Biochemist: The target is a bacterial FeS cluster biogenesis domain-containing protein: MNLFEITDEAKNQIEKLLKKNPGKYAVSLAVNGGGCAGFKYEWGFADTKESIAGGDHIEDWQTGRFVVDEVSMMYIAGTKIDFVEETFGSQFEISNPNSKASCGCGESFGV

The starting binder is a nanobody, numbered sequentially along its chain: EVQLVESGGGVVQPGGSLRLSCVASRIEYWNGPVAWYRQTPGNQRDWLATILSNGAAYYADSVKGRFTVSRDNAKNTVYLQMNSLRPEDTALYYCRDKTSFYWGQGTLVTVSS

In silico complex, binder last:
Amino acid sequence: MNLFEITDEAKNQIEKLLKKNPGKYAVSLAVNGGGCAGFKYEWGFADTKESIAGGDHIEDWQTGRFVVDEVSMMYIAGTKIDFVEETFGSQFEISNPNSKASCGCGESFGV
Amino acid sequence: EVQLVESGGGVVQPGGSLRLSCVASRIEYWNGPVAWYRQTPGNQRDWLATILSNGAAYYADSVKGRFTVSRDNAKNTVYLQMNSLRPEDTALYYCRDKTSFYWGQGTLVTVSS
Repeated sequence: MNLFEITDEAKNQIEKLLKKNPGKYAVSLAVNGGGCAGFKYEWGFADTKESIAGGDHIEDWQTGRFVVDEVSMMYIAGTKIDFVEETFGSQFEISNPNSKASCGCGESFGV
Repeated sequence: EVQLVESGGGVVQPGGSLRLSCVASRIEYWNGPVAWYRQTPGNQRDWLATILSNGAAYYADSVKGRFTVSRDNAKNTVYLQMNSLRPEDTALYYCRDKTSFYWGQGTLVTVSS
């Protein structure tokens, strides 16, 4: 069982990002302070395979790669990572399907 | 791209203290999460500590209580205060920007009598 879920929509977007950035090895997700809930997600890239440490978590599905560091895994474990397209824009969305959204602070998630 | 330089390493006796610095350049305001790692020859880099933009800090069990990570965002600098140093703390110490996964070049810490 995976520690978190990545939807097909999110995988497709990660693949697009890597295709548009052929010098990048993986899409990365890191947790930082901020946002109205006190934490926010920051998306980026790992440039090379060698930049990845042994404790990093990597998802590799051949056409895409996604990496999360040890501390950030504490925050995304049990969550669902999705990519949502709406009239006013599109973005990655991270949710916990086993809990209620605690406040509108989840709306501060972004890419 | 961000560029990181570590400093403050040196030779210290067991029980001593050192303060490492990690300075970022090529970035106007360095506010991303930052972590410290160390490496001994023949081994992978070991995670030691992470600090978030709001000052929240996390530590590996091996250094908890002895090492403290802190940051000065106005100076684009993150620090690692290392107290009660032991010979097994001898290593190259690296900082890492957690968003870009870029590493510094490392600063050597030697703990010996």

Structural biologist: All the structures and shifts in binding here are a computer model's predictions, not measurements.

Biochemist: The first design puts phenylalanine in place of the binder's Thr50 and valine in place of Ser100. Thr50 rests against target Val71, while Ser100 only grazes target residues 45 to 47. What happens?

Structural biologist: Predicted affinity is lower, so the starting nanobody remains the parent, the design we build on. Phe50 still meets target Val71, but binder Tyr58 loses touch with that residue. The ring may crowd its neighbor, though Val100 could also contribute.

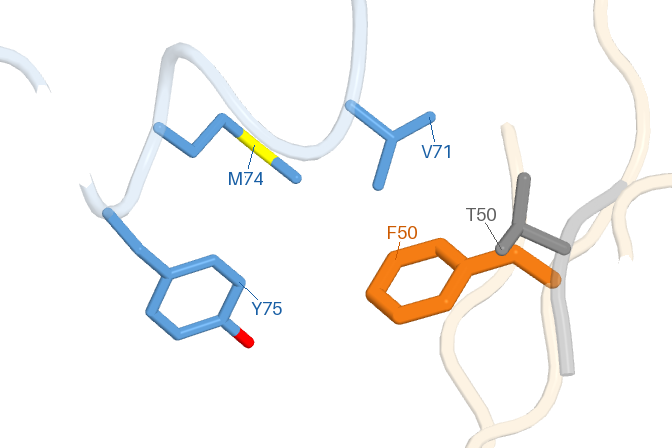
Phenylalanine in place of Thr50 near target Val71, Met74 and Tyr75, with the old side chain gray, the new one orange and target residues blue. The close-ups each come from a single predicted structure, whose polar contacts are dashed; the description keeps to bonds found in a majority of the models.

Biochemist: What about leucine in place of Asn31, in CDR1, whose backbone hydrogen-bonds to target Asn32?

Structural biologist: Predicted affinity is about the same, and the parent stays. Leu31 finds no stable partner, and binder Ser53 loses its bond to target Gly33, while binder Phe101 reaches target Ser51. The asparagine seems dispensable.

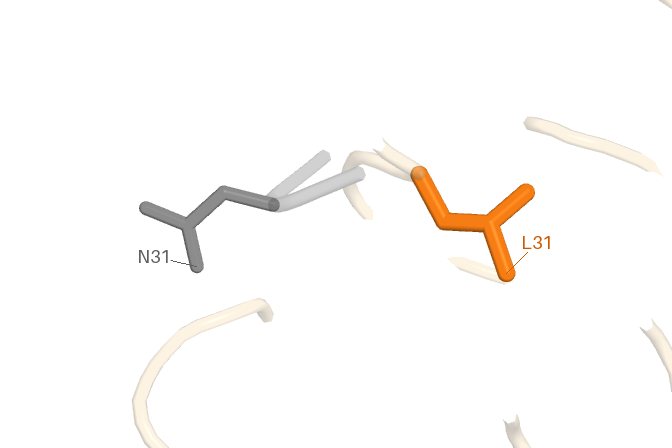
Leucine in place of Asn31, with the old binder overlaid on the new pose and no target residue near enough to draw.

Biochemist: Take leucine in place of both Tyr58 and Arg96. Tyr58 lies against target Val71, Met74 and Tyr75, hydrogen-bonding to the last. Arg96 bonds to the backbone of target Ser51 and forms a salt bridge with target Asp56.

Structural biologist: The pair is disfavored by the calculation and dropped. No reliable binding pose emerges. Losing the ring, the charge or both could be responsible.

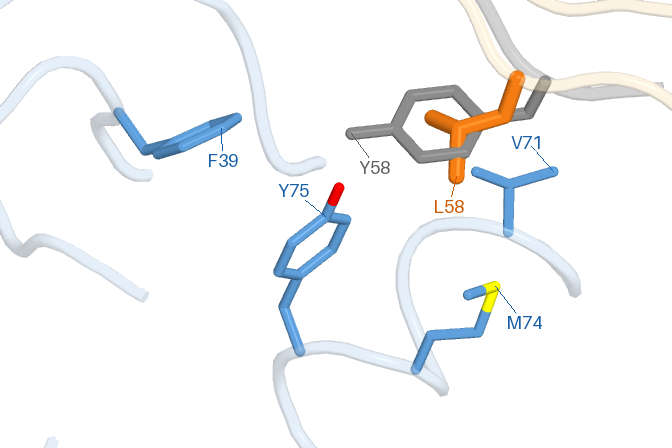
Leucine in place of Tyr58, with target Phe39, Val71, Met74 and Tyr75.

Biochemist: And lysine in place of Leu52, which touches target Asn32, with threonine in place of Lys98, which forms a salt bridge with target Asp69?

Structural biologist: Predicted affinity is far lower, so we keep the parent. The model cannot place this binder with confidence, leaving no contacts to explain the drop or separate the changes.

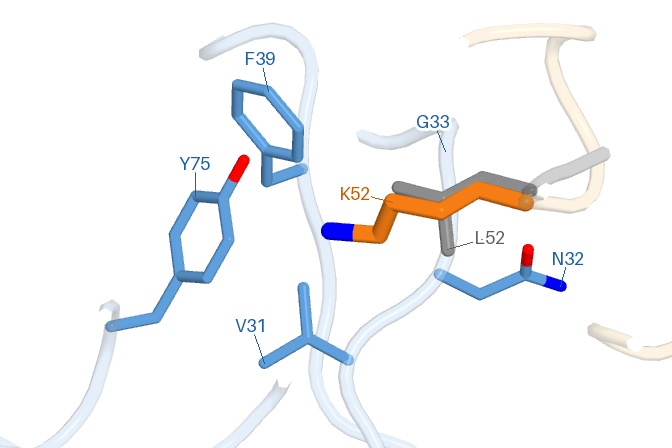
Lysine in place of Leu52, overlaid on the parent's pose near target Asn32, Phe39 and Tyr75.

Biochemist: Suppose leucine in place of Tyr58, on the target's Val71 patch, comes with lysine in place of Arg96, the partner of target Asp56.

Structural biologist: Predicted affinity is lower again, and both are discarded. The pose is uncertain. Keeping a positive charge at 96 does not rescue a design with Leu58, perhaps because the ring matters, or because lysine cannot reproduce arginine's hydrogen bonds.

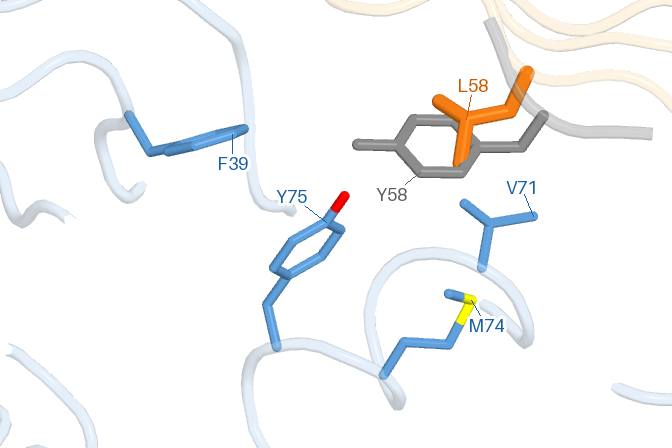
Leucine in place of Tyr58, beside target Val71, Met74 and Tyr75.

Biochemist: How about phenylalanine in place of that same Tyr58, plus glycine in place of Tyr102, which touches and hydrogen-bonds to target Asp47?

Structural biologist: The calculation sees little difference, and the parent stands. Phe58 still covers target Val71, Met74 and Tyr75 without the hydrogen bond, and Gly102 makes no lasting contact. Neither the hydroxyl at 58 nor the side chain at 102 appears essential.

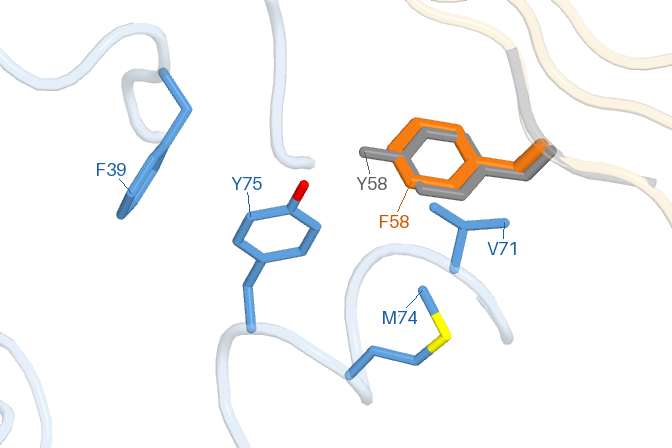
Phenylalanine in place of Tyr58, with target Val71, Met74 and Tyr75.

Biochemist: What does lysine in place of Tyr58 do by itself on that patch?

Structural biologist: It is disfavored by the calculation, so tyrosine stays. Lys58 touches only target Met74. This isolates the position, and suggests that the largely nonpolar surface suits a broad ring better than a thin, charged chain.

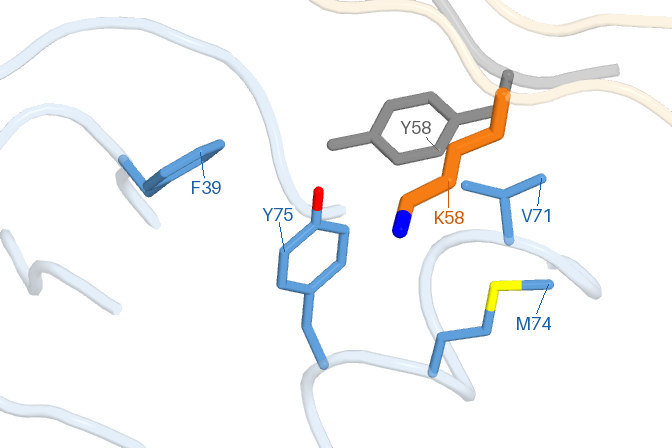
Lysine in place of Tyr58, with target Phe39, Val71, Met74 and Tyr75.

Biochemist: Next come serine in place of Gly32 and isoleucine in place of Thr99. Gly32 skims target Asn32 and Glu42. Thr99, in CDR3, hydrogen-bonds to target Glu42 and, through its backbone, to target Ser28.

Structural biologist: Predicted affinity is much higher, and this becomes the parent. Ile99 keeps the backbone bond and now leans against target Glu42, while Ser32 only brushes target Asn32. Binder Trp47 gains a hydrogen bond to target Glu70, and binder Phe101 reaches target Ser51. Isoleucine may fit the target's strands better, or serine may steady CDR1; the credit cannot be divided.

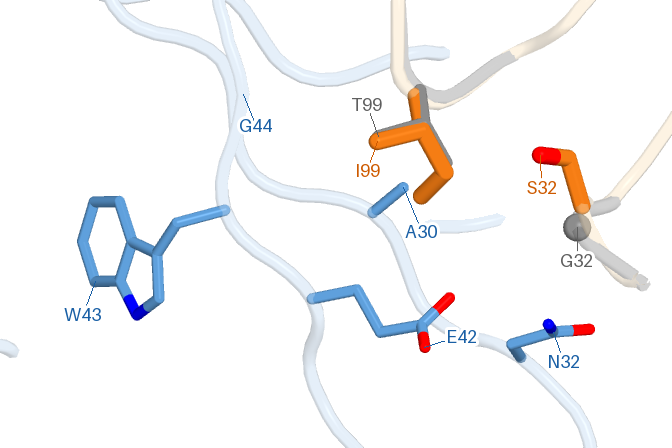
Isoleucine in place of Thr99 and serine in place of Gly32, with target Ala30, Asn32 and Glu42.

Biochemist: Now tyrosine in place of Arg96 alone, at the site linking to target Ser51 and Asp56?

Structural biologist: The calculation strongly disfavors it, and arginine is retained. No dependable pose is found. Tyrosine cannot form the salt bridge, and since the lysine design also fell, arginine's reach and hydrogen bonding may matter along with its charge.

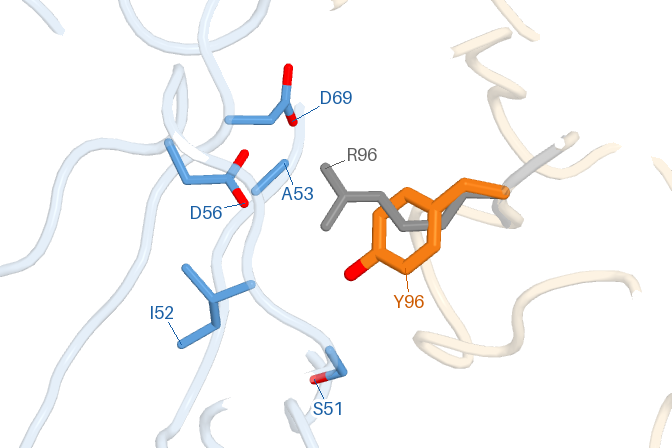
Tyrosine in place of Arg96, overlaid on the parent's pose near target Ser51, Asp56 and Asp69.

Biochemist: Consider lysine in place of the binder's Ala56, which has no consistent contact, and tyrosine in place of Phe101, which sits among target Ser28, Ala46, Ser51 and Val67.

Structural biologist: This design is favored by the calculation and takes over as parent. Lys56 reaches target Phe39, and Tyr101 adds target Ile52 to the ring's contacts, although binder Lys98 loses a salt bridge to target Glu70. The wider contact probably helps, but either change could account for it.

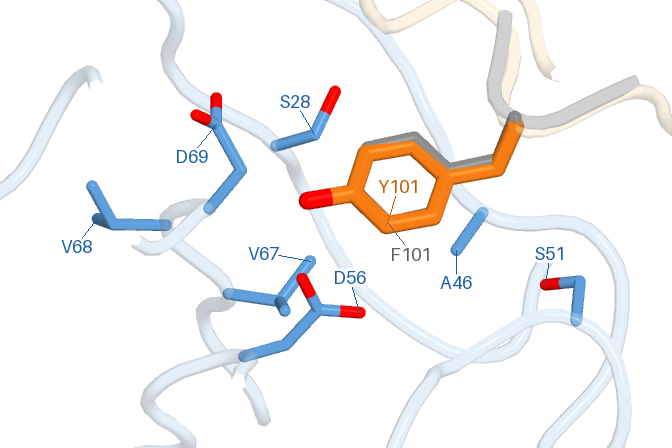
Tyrosine in place of Phe101, with target Ser28, Ala46, Ser51, Val67 and Asp69.

Biochemist: What about asparagine in place of Lys98, which lies against target Asp69 and forms a salt bridge with it?

Structural biologist: Predicted affinity is higher, so Asn98 joins the parent. It still touches target Asp69, without the salt bridge. The contacts don't explain the gain, though a shorter polar side chain may cost less to hold in position.

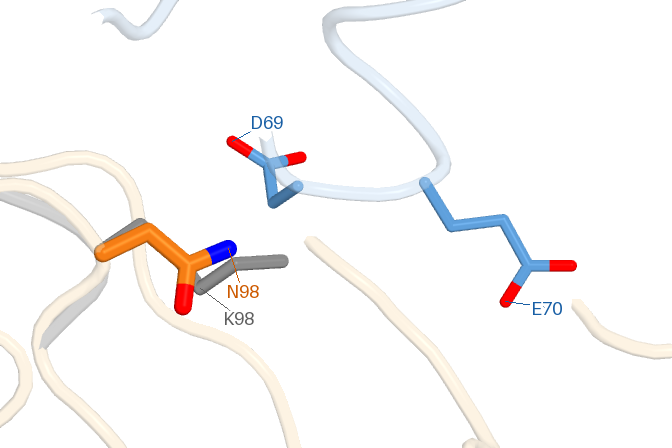
Asparagine in place of Lys98, with target Asp69 and Glu70.

Biochemist: Then aspartate in place of Leu52, now touching target Asn32 and Phe39, and valine in place of Ile99. Ile99 contacts target Glu42, and its backbone bonds to target Ser28 and Phe45.

Structural biologist: Predicted affinity hardly moves, and neither is adopted. Val99 keeps the backbone bonds but loses target Glu42, while Asp52 trades target Phe39 for Gly33. Binder Lys56 leaves Phe39 to hydrogen-bond with target Tyr75, which binder Tyr58 no longer rests against. These shifts may offset one another.

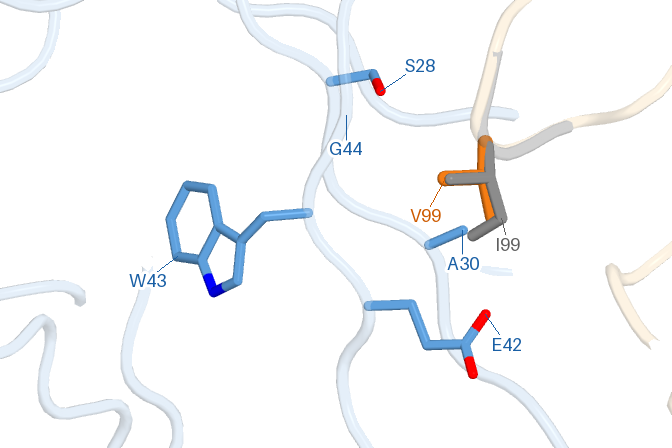
Valine in place of Ile99, with target Ser28, Ala30 and Glu42.

Biochemist: And threonine in place of Asn31, backbone-bonded to target Asn32, with isoleucine in place of Lys56, which touches target Phe39?

Structural biologist: The calculation has no clear preference, so the parent holds. Both contacts survive, and binder Leu52 picks up target Gly33. Position 56 probably offers Phe39 a stretch of hydrocarbon, with no need for charge.

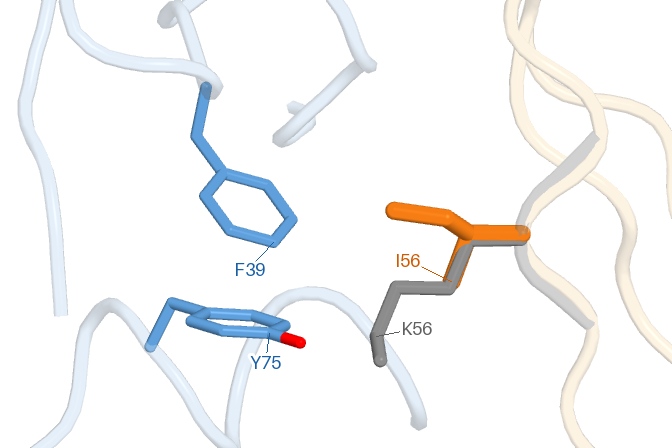
Isoleucine in place of Lys56, with target Phe39 and Tyr75.

Biochemist: Take tyrosine in place of Thr50, beside target Val71, and asparagine in place of Tyr101. That ring contacts target Ser28, Ala46, Ser51, Ile52 and Val67, and the residue hydrogen-bonds to the backbone of target Asp69.

Structural biologist: Predicted affinity is much lower, and both are set aside. The binder's placement becomes unreliable. Asparagine probably leaves the pocket underfilled, but a ring at 50 was also part of an earlier decline, so both are suspect.

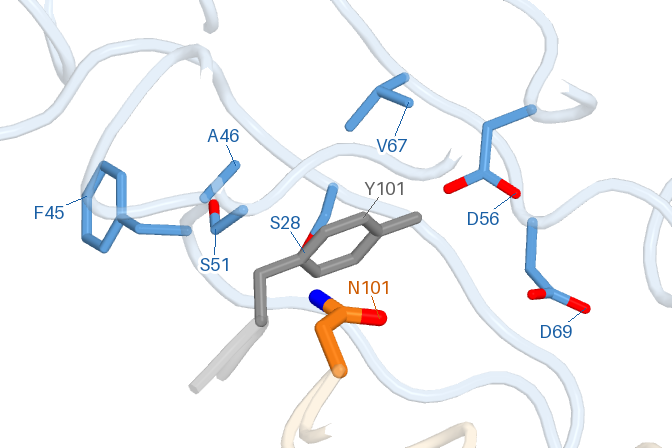
Asparagine in place of Tyr101, with target Ser28, Ala46, Ser51, Val67 and Asp69.

Biochemist: How about aspartate in place of Asn31, next to target Asn32, and phenylalanine in place of Asn98, next to target Asp69?

Structural biologist: That combination is heavily disfavored by the calculation and goes no further. Both positions keep their contacts, but binder Ile99 loses its backbone bonds to target Ser28 and Phe45, and binder Tyr101 loses target Ile52. A bulky ring at 98 may displace CDR3, though the new charge at 31 cannot be excluded.

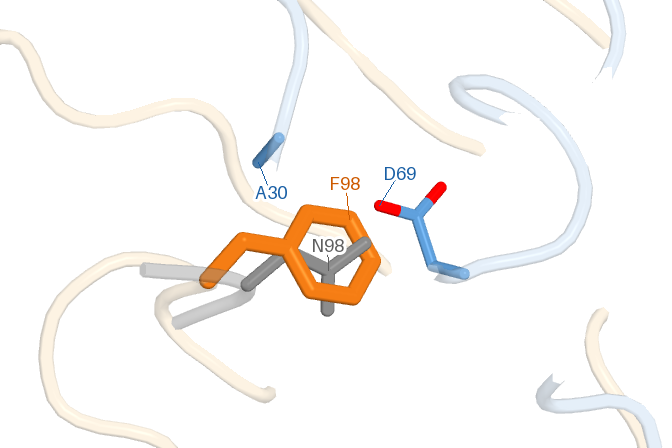
Phenylalanine in place of Asn98, with target Ala30 and Asp69.

Biochemist: What of tryptophan in place of Leu52, against target Asn32 and Phe39, with leucine in place of Tyr102, the partner of target Asp47?

Structural biologist: Predicted affinity is essentially level, and the parent remains. Trp52 spreads over target Val31, Asn32, Gly33, Phe39 and Tyr75, and bonds to Val31's backbone. However, binder Asn54 and Lys56 lose target Gly33 and Phe39 respectively, and Leu102 has no regular partner. Tryptophan may largely be taking over surface its neighbors already covered.

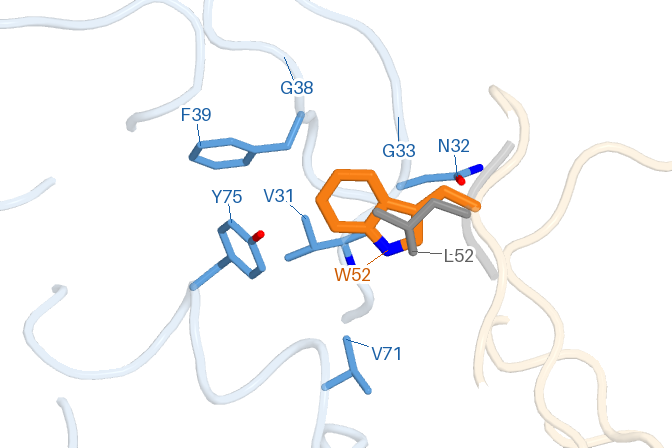
Tryptophan in place of Leu52, with target Val31, Asn32, Gly33, Phe39 and Tyr75.

Biochemist: Suppose leucine in place of Tyr102, by target Asp47, is paired with aspartate in place of Ser53. Ser53 hydrogen-bonds to target Asn32 and Gly33.

Structural biologist: This is neutral in the calculation and is not carried forward. Asp53 keeps only its backbone bond to target Asn32, Leu102 again lacks a partner, and binder Leu52 gains target Gly33. Serine's side-chain bonds seem to add little.

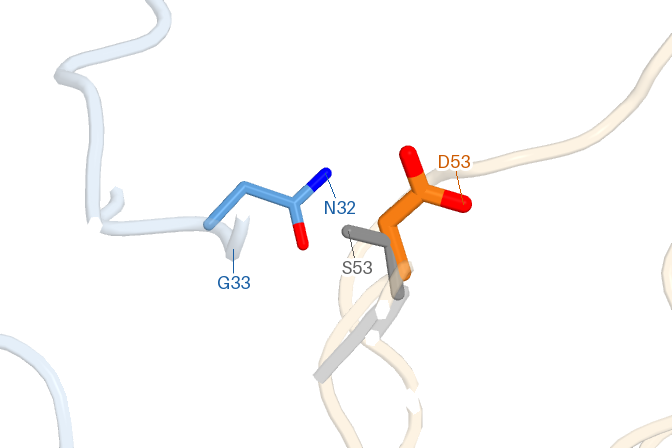
Aspartate in place of Ser53, with target Asn32 and Gly33.

Biochemist: And valine in place of Ile99, along target Ser28, Glu42 and Phe45, with phenylalanine in place of Tyr101, in the pocket by target Val67 and Asp69?

Structural biologist: Predicted affinity is similar, so the parent is unchanged. Val99 holds target Ser28 and Glu42 but loses the Phe45 bond. Phe101 keeps the ring's contacts without the bond to target Asp69. The ring therefore seems to matter more than the hydroxyl.

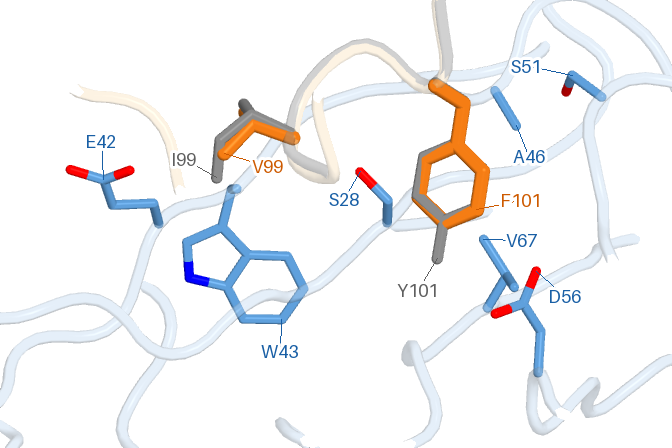
Phenylalanine in place of Tyr101 and valine in place of Ile99, with target Ser28, Glu42, Ala46 and Val67.

Biochemist: What about isoleucine in place of Ser53, bonded to target Asn32 and Gly33, and glycine in place of Ser100, which grazes target Phe45 and Ala46?

Structural biologist: The calculation rates it about even with the parent, which we keep. Ile53 retains the backbone bond and nestles against target Asn32 and Gly33, and binder Leu52 also reaches Gly33. Gly100 stays peripheral, and binder Tyr102 lets go of target Asp47. Both changed positions appear tolerant.

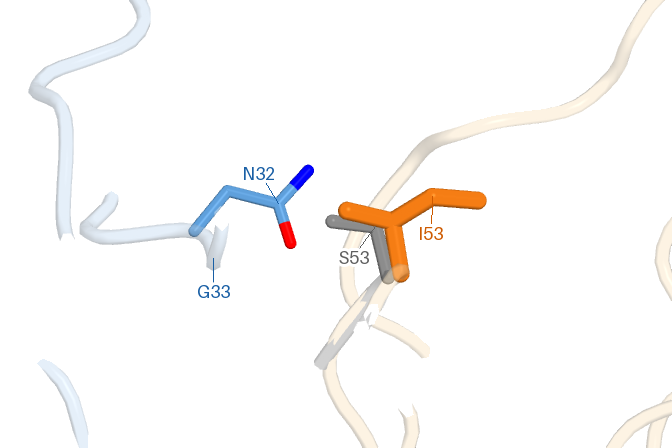
Isoleucine in place of Ser53, with target Asn32 and Gly33.

Biochemist: Which design comes out best overall?

Structural biologist: The one carrying Ser32, Lys56, Asn98, Ile99 and Tyr101. Its predicted affinity is much higher than the starting nanobody's, and its interface is modelled with confidence.

Its sequence is: EVQLVESGGGVVQPGGSLRLSCVASRIEYWNSPVAWYRQTPGNQRDWLATILSNGKAYYADSVKGRFTVSRDNAKNTVYLQMNSLRPEDTALYYCRDNISYYWGQGTLVTVSS

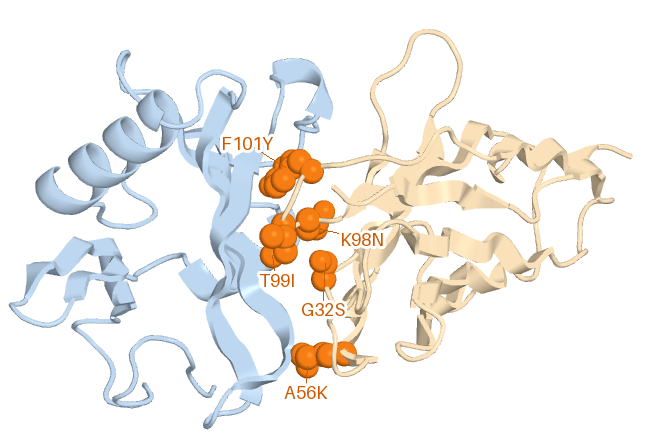
The whole final complex, with the target pale blue, the binder pale orange and side chains that differ from the start as orange spheres.

Biochemist: So what does this target want from a binder?

Structural biologist: The predictions favor arginine at binder position 96, facing target Ser51 and Asp56, and an aromatic ring at 58, covering target Val71, Met74 and Tyr75. They also appear to favor a ring at 101, in the pocket around target Ala46 and Val67. Tyrosine or phenylalanine serves at either site.

At 98, asparagine is favored over lysine despite the neighboring target Asp69. Isoleucine or valine suits 99, whose backbone bonds to target Ser28, although isoleucine's gain came together with Ser32. Lysine or isoleucine at 56 can reach target Phe39. Binder positions 31, 52, 53, 100 and 102 each tolerate some variation.

The predictions argue against replacing Arg96 or removing the ring at 58. On less certain evidence from paired changes, they also discourage rings at 50 or 98, a small polar residue at 101, and Lys52 combined with Thr98.